# Fitting a minibinder to Mpv17

The surface in question was a largely helical patch of Mpv17, a mitochondrial inner membrane protein from Dermanyssoidea. It combined greasy and aromatic side chains with several positively charged ones. The binder was a 67-residue minibinder with two helices.

Target sequence: MAFVAKRYADLLRRHPWKTQLTTSGALMTTSDLICQNVIEKEKPYDPVRTARYFILGTCWVGPIIRKWYIFLDKKFPGQTKMEACKKVAVDQLIFAPPYLHGVLAFLSALEGKNVNTIVTRLREEGYKIVKAAWCYWPVSQLLNFYFIPLQYRFLYSSVIAVCWNVYFSWRANSCDPEIMLFPE

Starting binder sequence: SLLEAIQKLEDLQDDLGDKMNAAEEAELNGDDDVEEKRQAAFEAYQKLMTFAYKQMPILAKELRKAQ

This is the structural model for those sequences.
Amino acid sequence: MAFVAKRYADLLRRHPWKTQLTTSGALMTTSDLICQNVIEKEKPYDPVRTARYFILGTCWVGPIIRKWYIFLDKKFPGQTKMEACKKVAVDQLIFAPPYLHGVLAFLSALEGKNVNTIVTRLREEGYKIVKAAWCYWPVSQLLNFYFIPLQYRFLYSSVIAVCWNVYFSWRANSCDPEIMLFPE
Amino acid sequence: SLLEAIQKLEDLQDDLGDKMNAAEEAELNGDDDVEEKRQAAFEAYQKLMTFAYKQMPILAKELRKAQ
């Protein structure tokens, strides 16, 4: 573990964007693999869906979260309890709702859905995903902003997000409207 | 083929990472070519998104035929 952590830290120092984009893509891929092979066992595996989650991680999650954490650290410097609380408030109340709607829209566009279908999915699913995130993320983000140095905040949140992303993958790809208000 | 698509995605992702690093370094140093570096990063992002948007449905169709 220390050997792998040291090698990761060296990569992060030398190639911060490559390392973080690759990490995001790999963890999103892992979450979808778990979802398809453990949660959705009755469906055949779809490798193109997994590729879409890799692209989502590389092109939406990785870039946006990296820039967001850098911005938050500049806006609220330091790691006092008060500054951590401010970061969590801004992160969860202002950033998370449009970010999560963007995730759903990005994924729907990669699936080839037209604009009307995407807008309908955002209207029907978006706020439910945000409400679920508000049940899951505030405590883990408080711990992140208070304890974790800036360069590792993305990795910390990405590891915590594996379970969240399994839930998200399952919810976004459920094709039964009777169980959910949204088709797959 | 699927292997060729994976290689292309990796190449495009690496290119994007390099261009984003270059733009960030130019921003921090206050270089005159910041906008050129930002444009290069944007172009790398567009290449990756164009590949993903156009090629993924085609590959899905090919994989269904192979099954």
């Amino acid at each position: 573990m220390a050997f792998v952590a040291k090698r990761y830290a060296d990569l992060l120092r030398r190639h911060p964007w490559k390392t973080q984009l690759t990490t995001s893509g790999a963890l999103m891929t892992t979450s979808d693999l778990i979802c398809q092979n453990v949660i959705e066992k009755e469906k055949p595996y779809d490798p193109v869906r997994t590729a879409r989650y890799f692209i989502l991680g590389t092109c939406w999650v990785g870039p946006i979260i990296r820039k967001w954490y850098i911005f938050l650290d500049k806006k609220f410097p330091g790691q006092t309890k008060m500054e951590a609380c401010k970061k969590v408030a801004v992160d969860q109340l202002i950033f998370a709702p449009p970010y999560l709607h963007g995730v759903l829209a990005f994924l729907s566009a990669l699936e080839g859905k037209n604009v009307n279908t995407i807008v309908t999915r955002l209207r029907e699913e978006g706020y439910k995903i945000v409400k679920a995130a508000w049940c899951y993320w505030p405590v883990s983000q408080l711990l992140n902003f208070y304890f974790i140095p800036l360069q590792y905040r993305f990795l910390y949140s990405s590891v915590i997000a594996v379970c969240w992303n399994v839930y998200f993958s399952w919810r976004a790809n459920s094709c039964d409207p009777e169980i959910m208000l949204f088709p797959e | 083929s699927l292997l060729e698509a994976i290689q292309k995605l990796e190449d495009l992702q690496d290119d994007l990472g390099d261009k984003m690093n270059a733009a960030e370094e130019a921003e921090l140093n206050g270089d005159d070519d910041v906008e050129e570096k930002r444009q290069a990063a944007f172009e790398a992002y567009q290449k990756l998104m164009t590949f993903a948007y156009k090629q993924m449905p085609i590959l899905a169709k090919e994989l269904r035929k192979a099954q």

Every structure and binding effect described here was computed, and none was measured. Each trial was built on the best design up to that point, the baseline, and compared with it.

## Trial 1: N21L

We began in the binder's first helix, where N21L was predicted to weaken binding. Leucine traded a polar amide for a hydrocarbon, but neither version settled reliably on the target, so there were no contacts to explain the difference. Asn21 stayed.

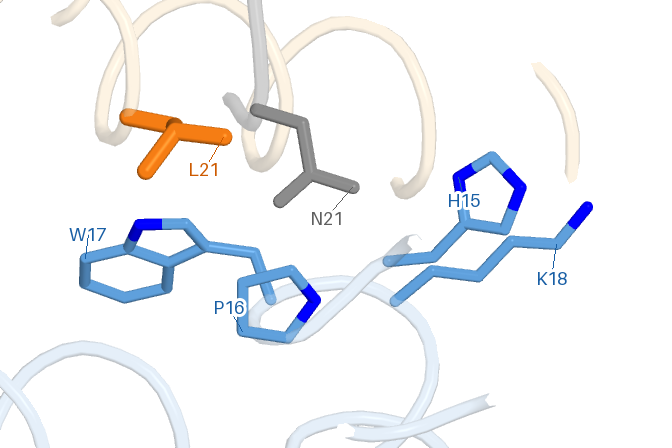
N21L beside target His15, Pro16, Trp17 and Lys18, with the old side chain gray, the new one orange and the target's residues blue. Each close-up shows one of several predicted models, with close polar atoms joined by dashes; the discussion ignores those that don't recur across predictions.

## Trial 2: E10L

E10L, also in the first helix, was predicted to be advantageous and became the baseline. The binder now had a credible placement, with Leu10 just grazing the target's Phe54. A hydrocarbon plausibly suited that ring better than a charged glutamate, although so light a touch was only a partial explanation.

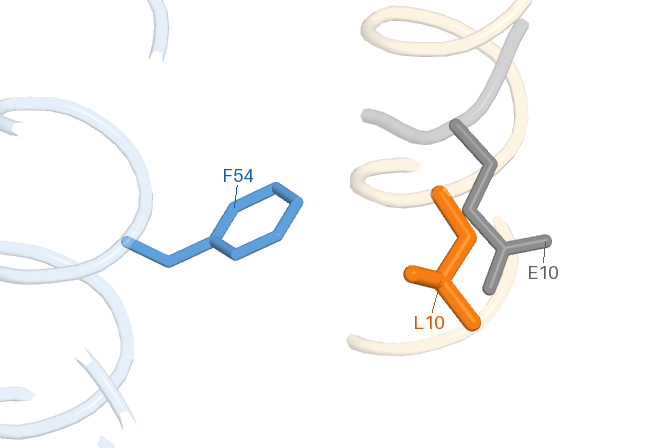
E10L next to the target's Phe54.

## Trial 3: E24W

E24W was predicted to be severely damaging. The binder's Glu24 had rested against the target's Trp17, hydrogen-bonded to it and formed a salt bridge with target Arg66. Tryptophan brought bulk and no negative charge, which probably explained why the binder could no longer be placed reliably. Glu24 remained.

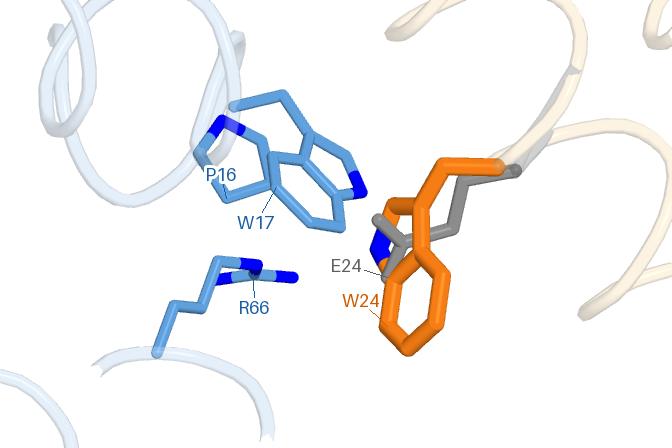
E24W laid onto the earlier design's pose, near target Trp17 and Arg66.

## Trial 4: G17Y, M56F and A60F

Together, G17Y, M56F and A60F were predicted to weaken binding greatly. Gly17, in the first helix, had brushed target Trp17, Lys18 and Leu21. In the second, Met56 had lain against target Val48 and Ala51, and Ala60 against Val48. With three new rings, no dependable arrangement emerged. Crowding seemed likely, but no single change could be blamed, and none was kept.

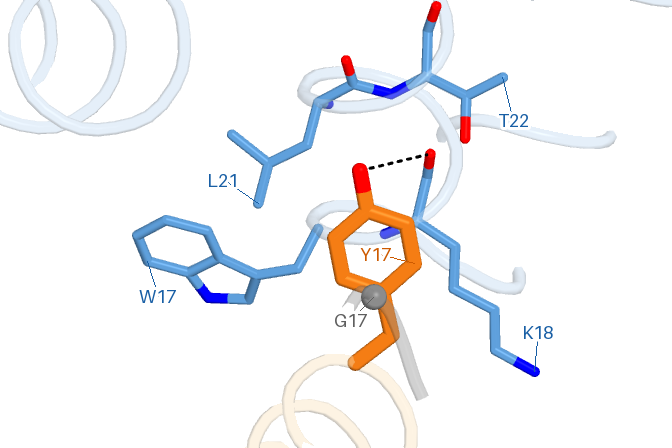
G17Y among target Trp17, Lys18, Leu21 and Thr22.

## Trial 5: D14E, E24R and A60V

The combination of D14E, E24R and A60V was predicted to be highly damaging. The binder's Asp14 and Glu24 had formed salt bridges with target Lys18 and Arg66, respectively, while Ala60 had met target Val48. The variant had no trustworthy placement and was dropped. Putting arginine opposite arginine was a natural suspect, though this trial did not isolate it.

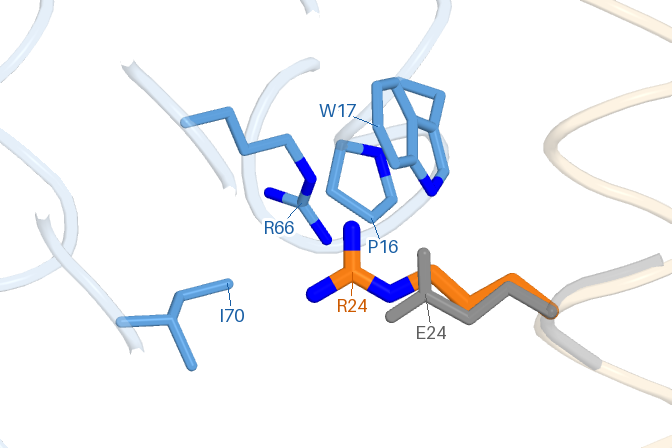
E24R overlaid on the earlier design's pose, with target Trp17 and Arg66.

## Trial 6: N21D

Back at position 21, N21D was predicted to strengthen binding substantially, and it was carried forward. Asparagine had touched target His15 and Trp17 and hydrogen-bonded to the Trp17 backbone. Aspartate kept all of that and added a bond to the backbone of target Lys18. These residues lie at the start of a target helix, where exposed backbone NH groups welcome a negative charge, so aspartate probably acted as a helix cap.

The binder also shifted. Leu10 settled against target Phe54, Leu9 left target Ala51, and Gln13 exchanged its hydrogen bond to target Thr22 for bonds to Thr58 and the Leu21 backbone.

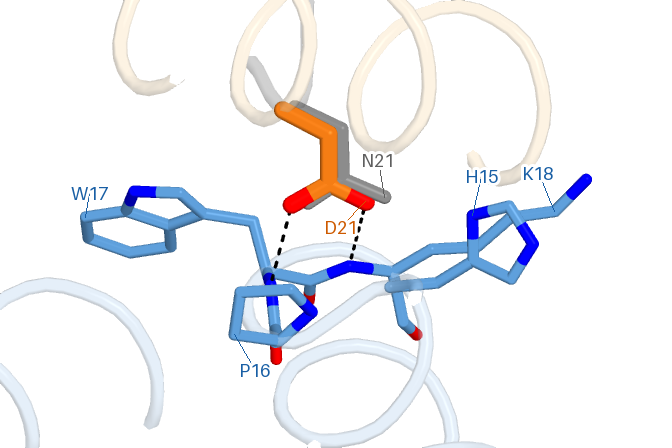
N21D beside target His15, Trp17 and Lys18.

## Trial 7: D21K

Reversing that charge with D21K was predicted to weaken binding sharply. Where Asp21 had held the backbone of target Trp17 and Lys18, lysine offered no side-chain acceptor and brought positive charge to an already positive site. The model no longer found a convincing complex, consistent with the capping idea. Asp21 stayed.

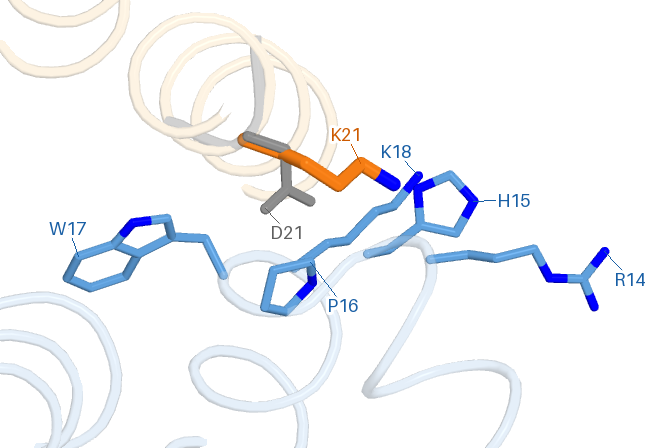
D21K laid onto the earlier design's pose, near target Arg14, Trp17 and Lys18.

## Trial 8: Q13G

Q13G was predicted to be damaging. The binder's Gln13 had leaned on target Phe54 and Thr58 while hydrogen-bonding to Thr58 and the Leu21 backbone. Glycine made no lasting contact, and it also tends to loosen helices. Binder Leu9 regained target Ala51, but Leu48 lost target Thr58. Position 13 apparently needed some reach, and glutamine was retained.

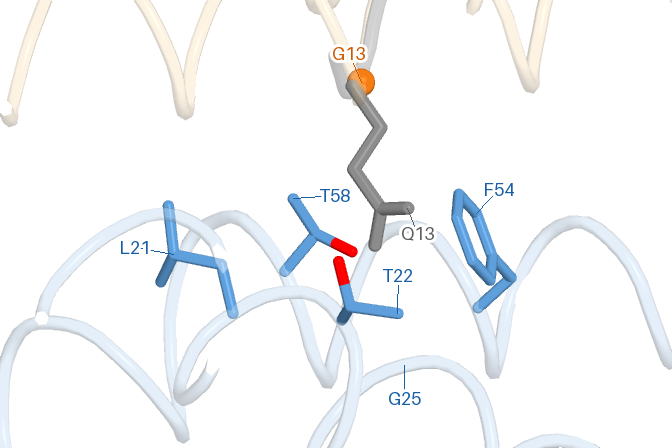
Q13G facing target Leu21, Phe54 and Thr58.

## Trial 9: D21K, M49L and L63I

A large loss of binding was predicted for D21K with M49L and L63I. In the second helix, Met49 had contacted target Cys59 and Phe106, and Leu63 had skimmed target Pro47 and Val48. The variant could not be positioned reliably and was set aside. Since D21K alone had done as much, we learned little about its companions.

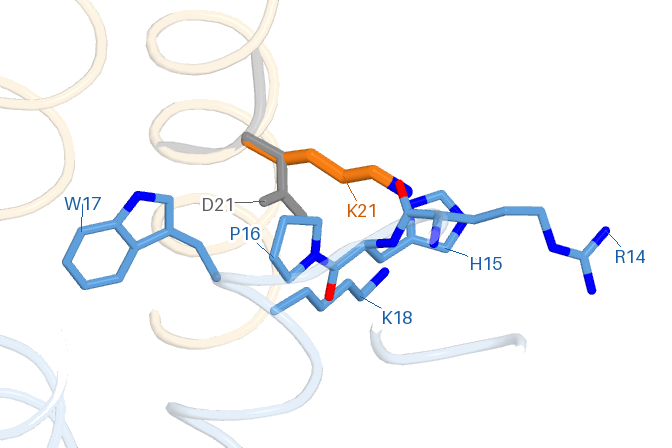
D21K overlaid on the earlier design's pose, beside target His15, Trp17 and Lys18.

## Trial 10: L10K, Q13M and D21R

L10K, Q13M and D21R, all in the first helix, were together predicted to be severely damaging. They put a charge where leucine had met target Phe54, and removed the hydrogen-bonding groups of binder Gln13 and Asp21. No clear placement survived, and the baseline stood. Arginine at position 21 echoed the lysine result, but any of the three could have contributed.

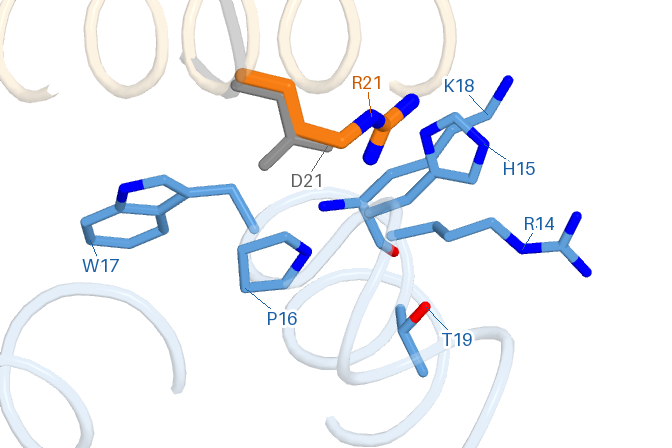
D21R laid onto the earlier design's pose, near target Arg14, Trp17 and Lys18.

## Trial 11: D14E

On its own, D14E was predicted to be tolerated, with essentially no effect. In this baseline, the binder's Asp14 simply rested against target Lys18. The longer glutamate added a salt bridge to it, perhaps worth little because water competes for exposed charges. Asp14 was kept.

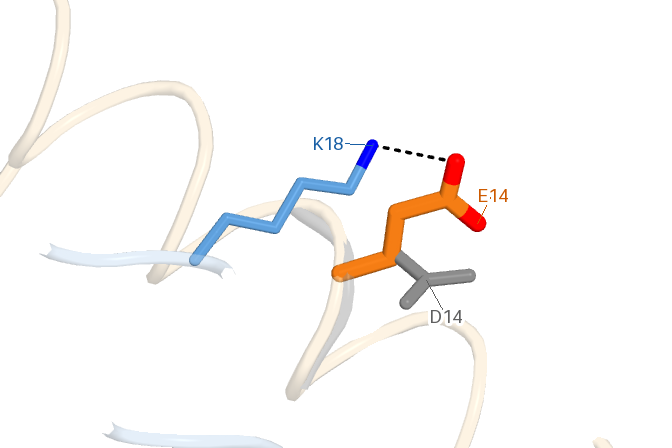
D14E next to the target's Lys18.

## Trial 12: G17F

G17F was predicted to weaken binding markedly. Glycine had only brushed the target, whereas phenylalanine pressed against its Lys18, Leu21 and Thr58. Binder Met20, Pro57 and Leu63 gained contacts too, but Leu9 lost target Phe54, Leu16 lost target Leu21, and Gln13 lost its bond to that leucine's backbone. The ring seemed to wedge the helix out of position, so Gly17 stayed.

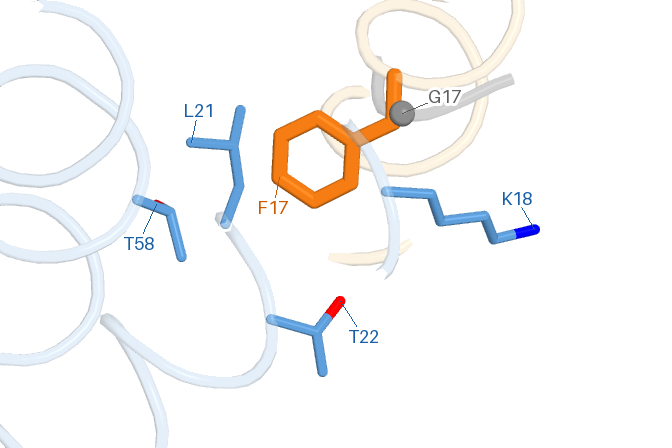
G17F among target Lys18, Leu21 and Thr58.

## Trial 13: Y53M

In the second helix, Y53M was predicted to leave binding about the same. Tyrosine had lain against target Ala109. Methionine reached both Ala109 and Leu110, while binder Met56 lost target Arg52. Either side chain apparently served this greasy spot, and the baseline kept Tyr53.

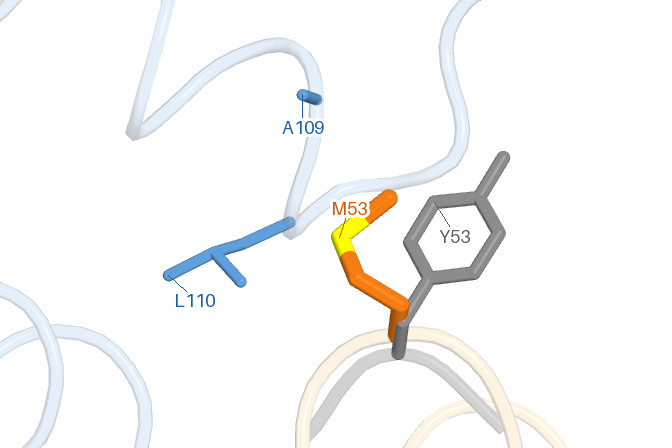
Y53M beside target Ala109 and Leu110.

## Trial 14: L63M

Near the end of that helix, L63M was predicted to be tolerated, without a gain. Leucine's glancing contacts with target Pro47 and Val48 became a firmer one with Pro47 alone, and binder Met56 again lost target Arg52. It looked like an even trade at the edge of the interface, and Leu63 remained.

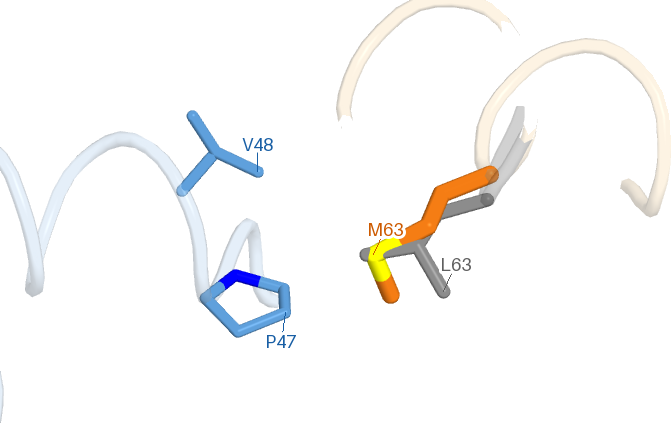
L63M near target Pro47 and Val48.

## Trial 15: G17P, A60I and L63K

Binding was predicted to weaken greatly with G17P, A60I and L63K. Proline pressed on target Lys18 and Leu21, position 60 moved from target Val48 to Arg52 and Glu111, and position 63 moved from target Pro47 and Val48 to Asp46. Meanwhile, binder Gln13 lost both hydrogen bonds and Leu9 lost target Phe54. Proline may have distorted the first helix, though its effect was not isolated. All three were discarded.

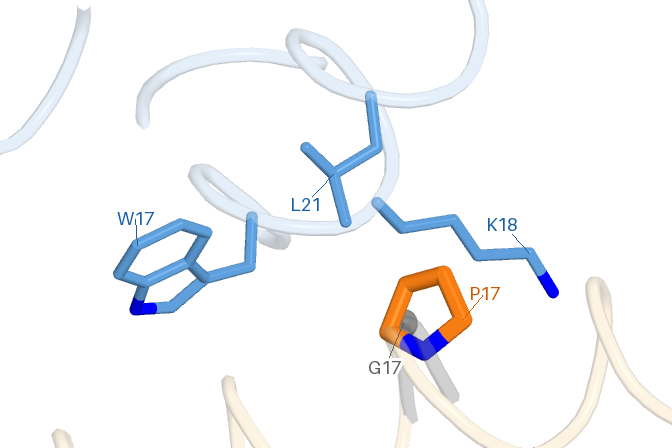
G17P against target Trp17, Lys18 and Leu21.

## Trial 16: M56I

M56I was predicted to be tolerated, making no real difference. Methionine had nestled against target Ala51, Arg52 and Ile55. The shorter, branched isoleucine only skimmed target Val48, Ala51 and Ile55, and binder Leu59 lost Val48. These thinner contacts did not explain the unchanged outcome. Met56 stayed.

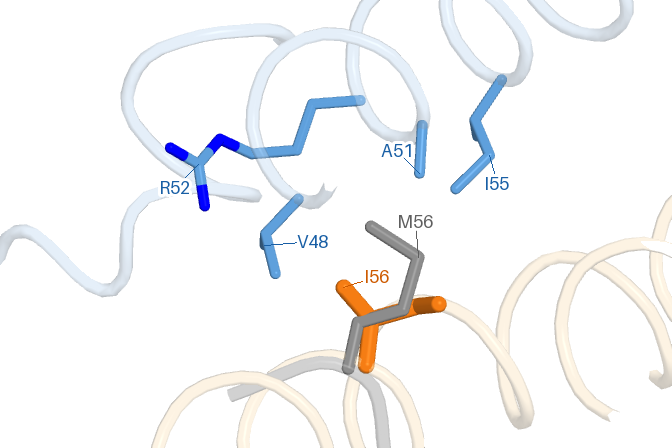
M56I among target Val48, Ala51, Arg52 and Ile55.

## Trial 17: Q13K, M49F and F51Y

Q13K, M49F and F51Y were jointly predicted to strengthen binding, and they became the baseline. Lys13 still lay along target Phe54 and Thr58, but hydrogen-bonded to Thr22 in place of Thr58 and the Leu21 backbone. Phe49 gave up target Cys59 and kept Phe106, perhaps profiting from ring-to-ring contact. Binder position 51 made no lasting contact before or after.

Elsewhere, binder Pro57 and Leu63 gained target Gly112 and Asp46, while Leu9, Leu48 and Ala60 each lost a contact. No one change could take the credit.

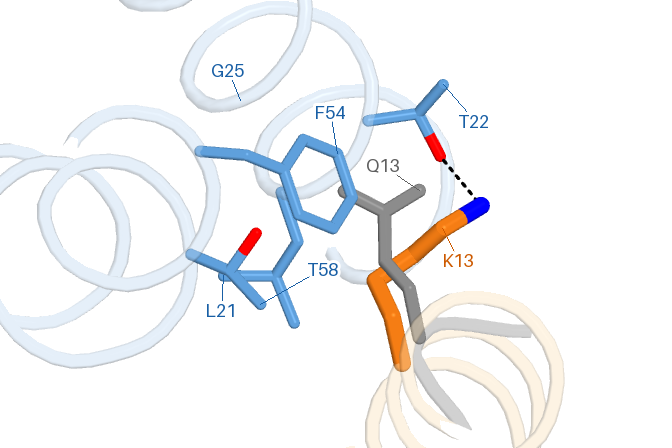
Q13K facing target Thr22, Phe54 and Thr58.

## The resulting design

The best design overall carried E10L, Q13K, N21D, M49F and F51Y. It was predicted to bind far better than the start, with a confidently modelled interface.

Final binder sequence: SLLEAIQKLLDLKDDLGDKMDAAEEAELNGDDDVEEKRQAAFEAYQKLFTYAYKQMPILAKELRKAQ

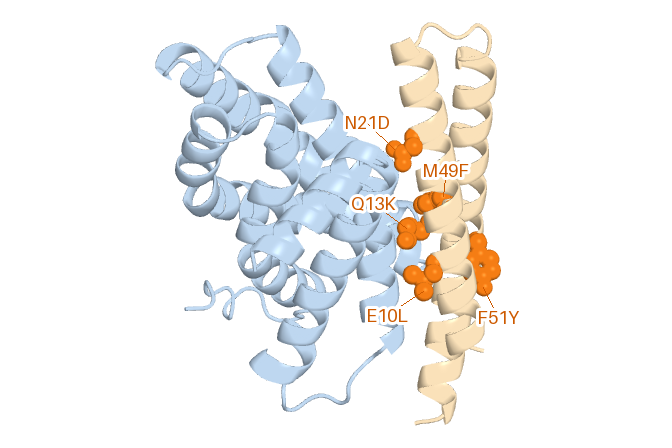
The whole final complex, with the target pale blue, the binder pale orange and the side chains that differ from the start as orange spheres.

## What this target wants

Above all, the predictions favored acidic side chains on the binder's first helix: Asp21 against the backbone of target Trp17 and Lys18, and Glu24 between target Trp17 and Arg66. Binder Asp18 also paired with target Lys18, and either acid served at position 14. Along the same helix, they favored leucine at position 10 against target Phe54, a long hydrogen-bonding side chain at 13, and glycine at 17.

The second helix supplied mostly nonpolar contacts, with Phe49 on target Phe106, Tyr53 on Ala109, Met56 on Ala51 and Ile55, and Leu63 on Pro47. Positions 53, 56 and 63 each tolerated another hydrophobic residue.

The predictions argued against a positive or greasy side chain at binder position 21, losing the acid at 24, stripping the side chain from 13, and filling position 17, even when that created new contacts.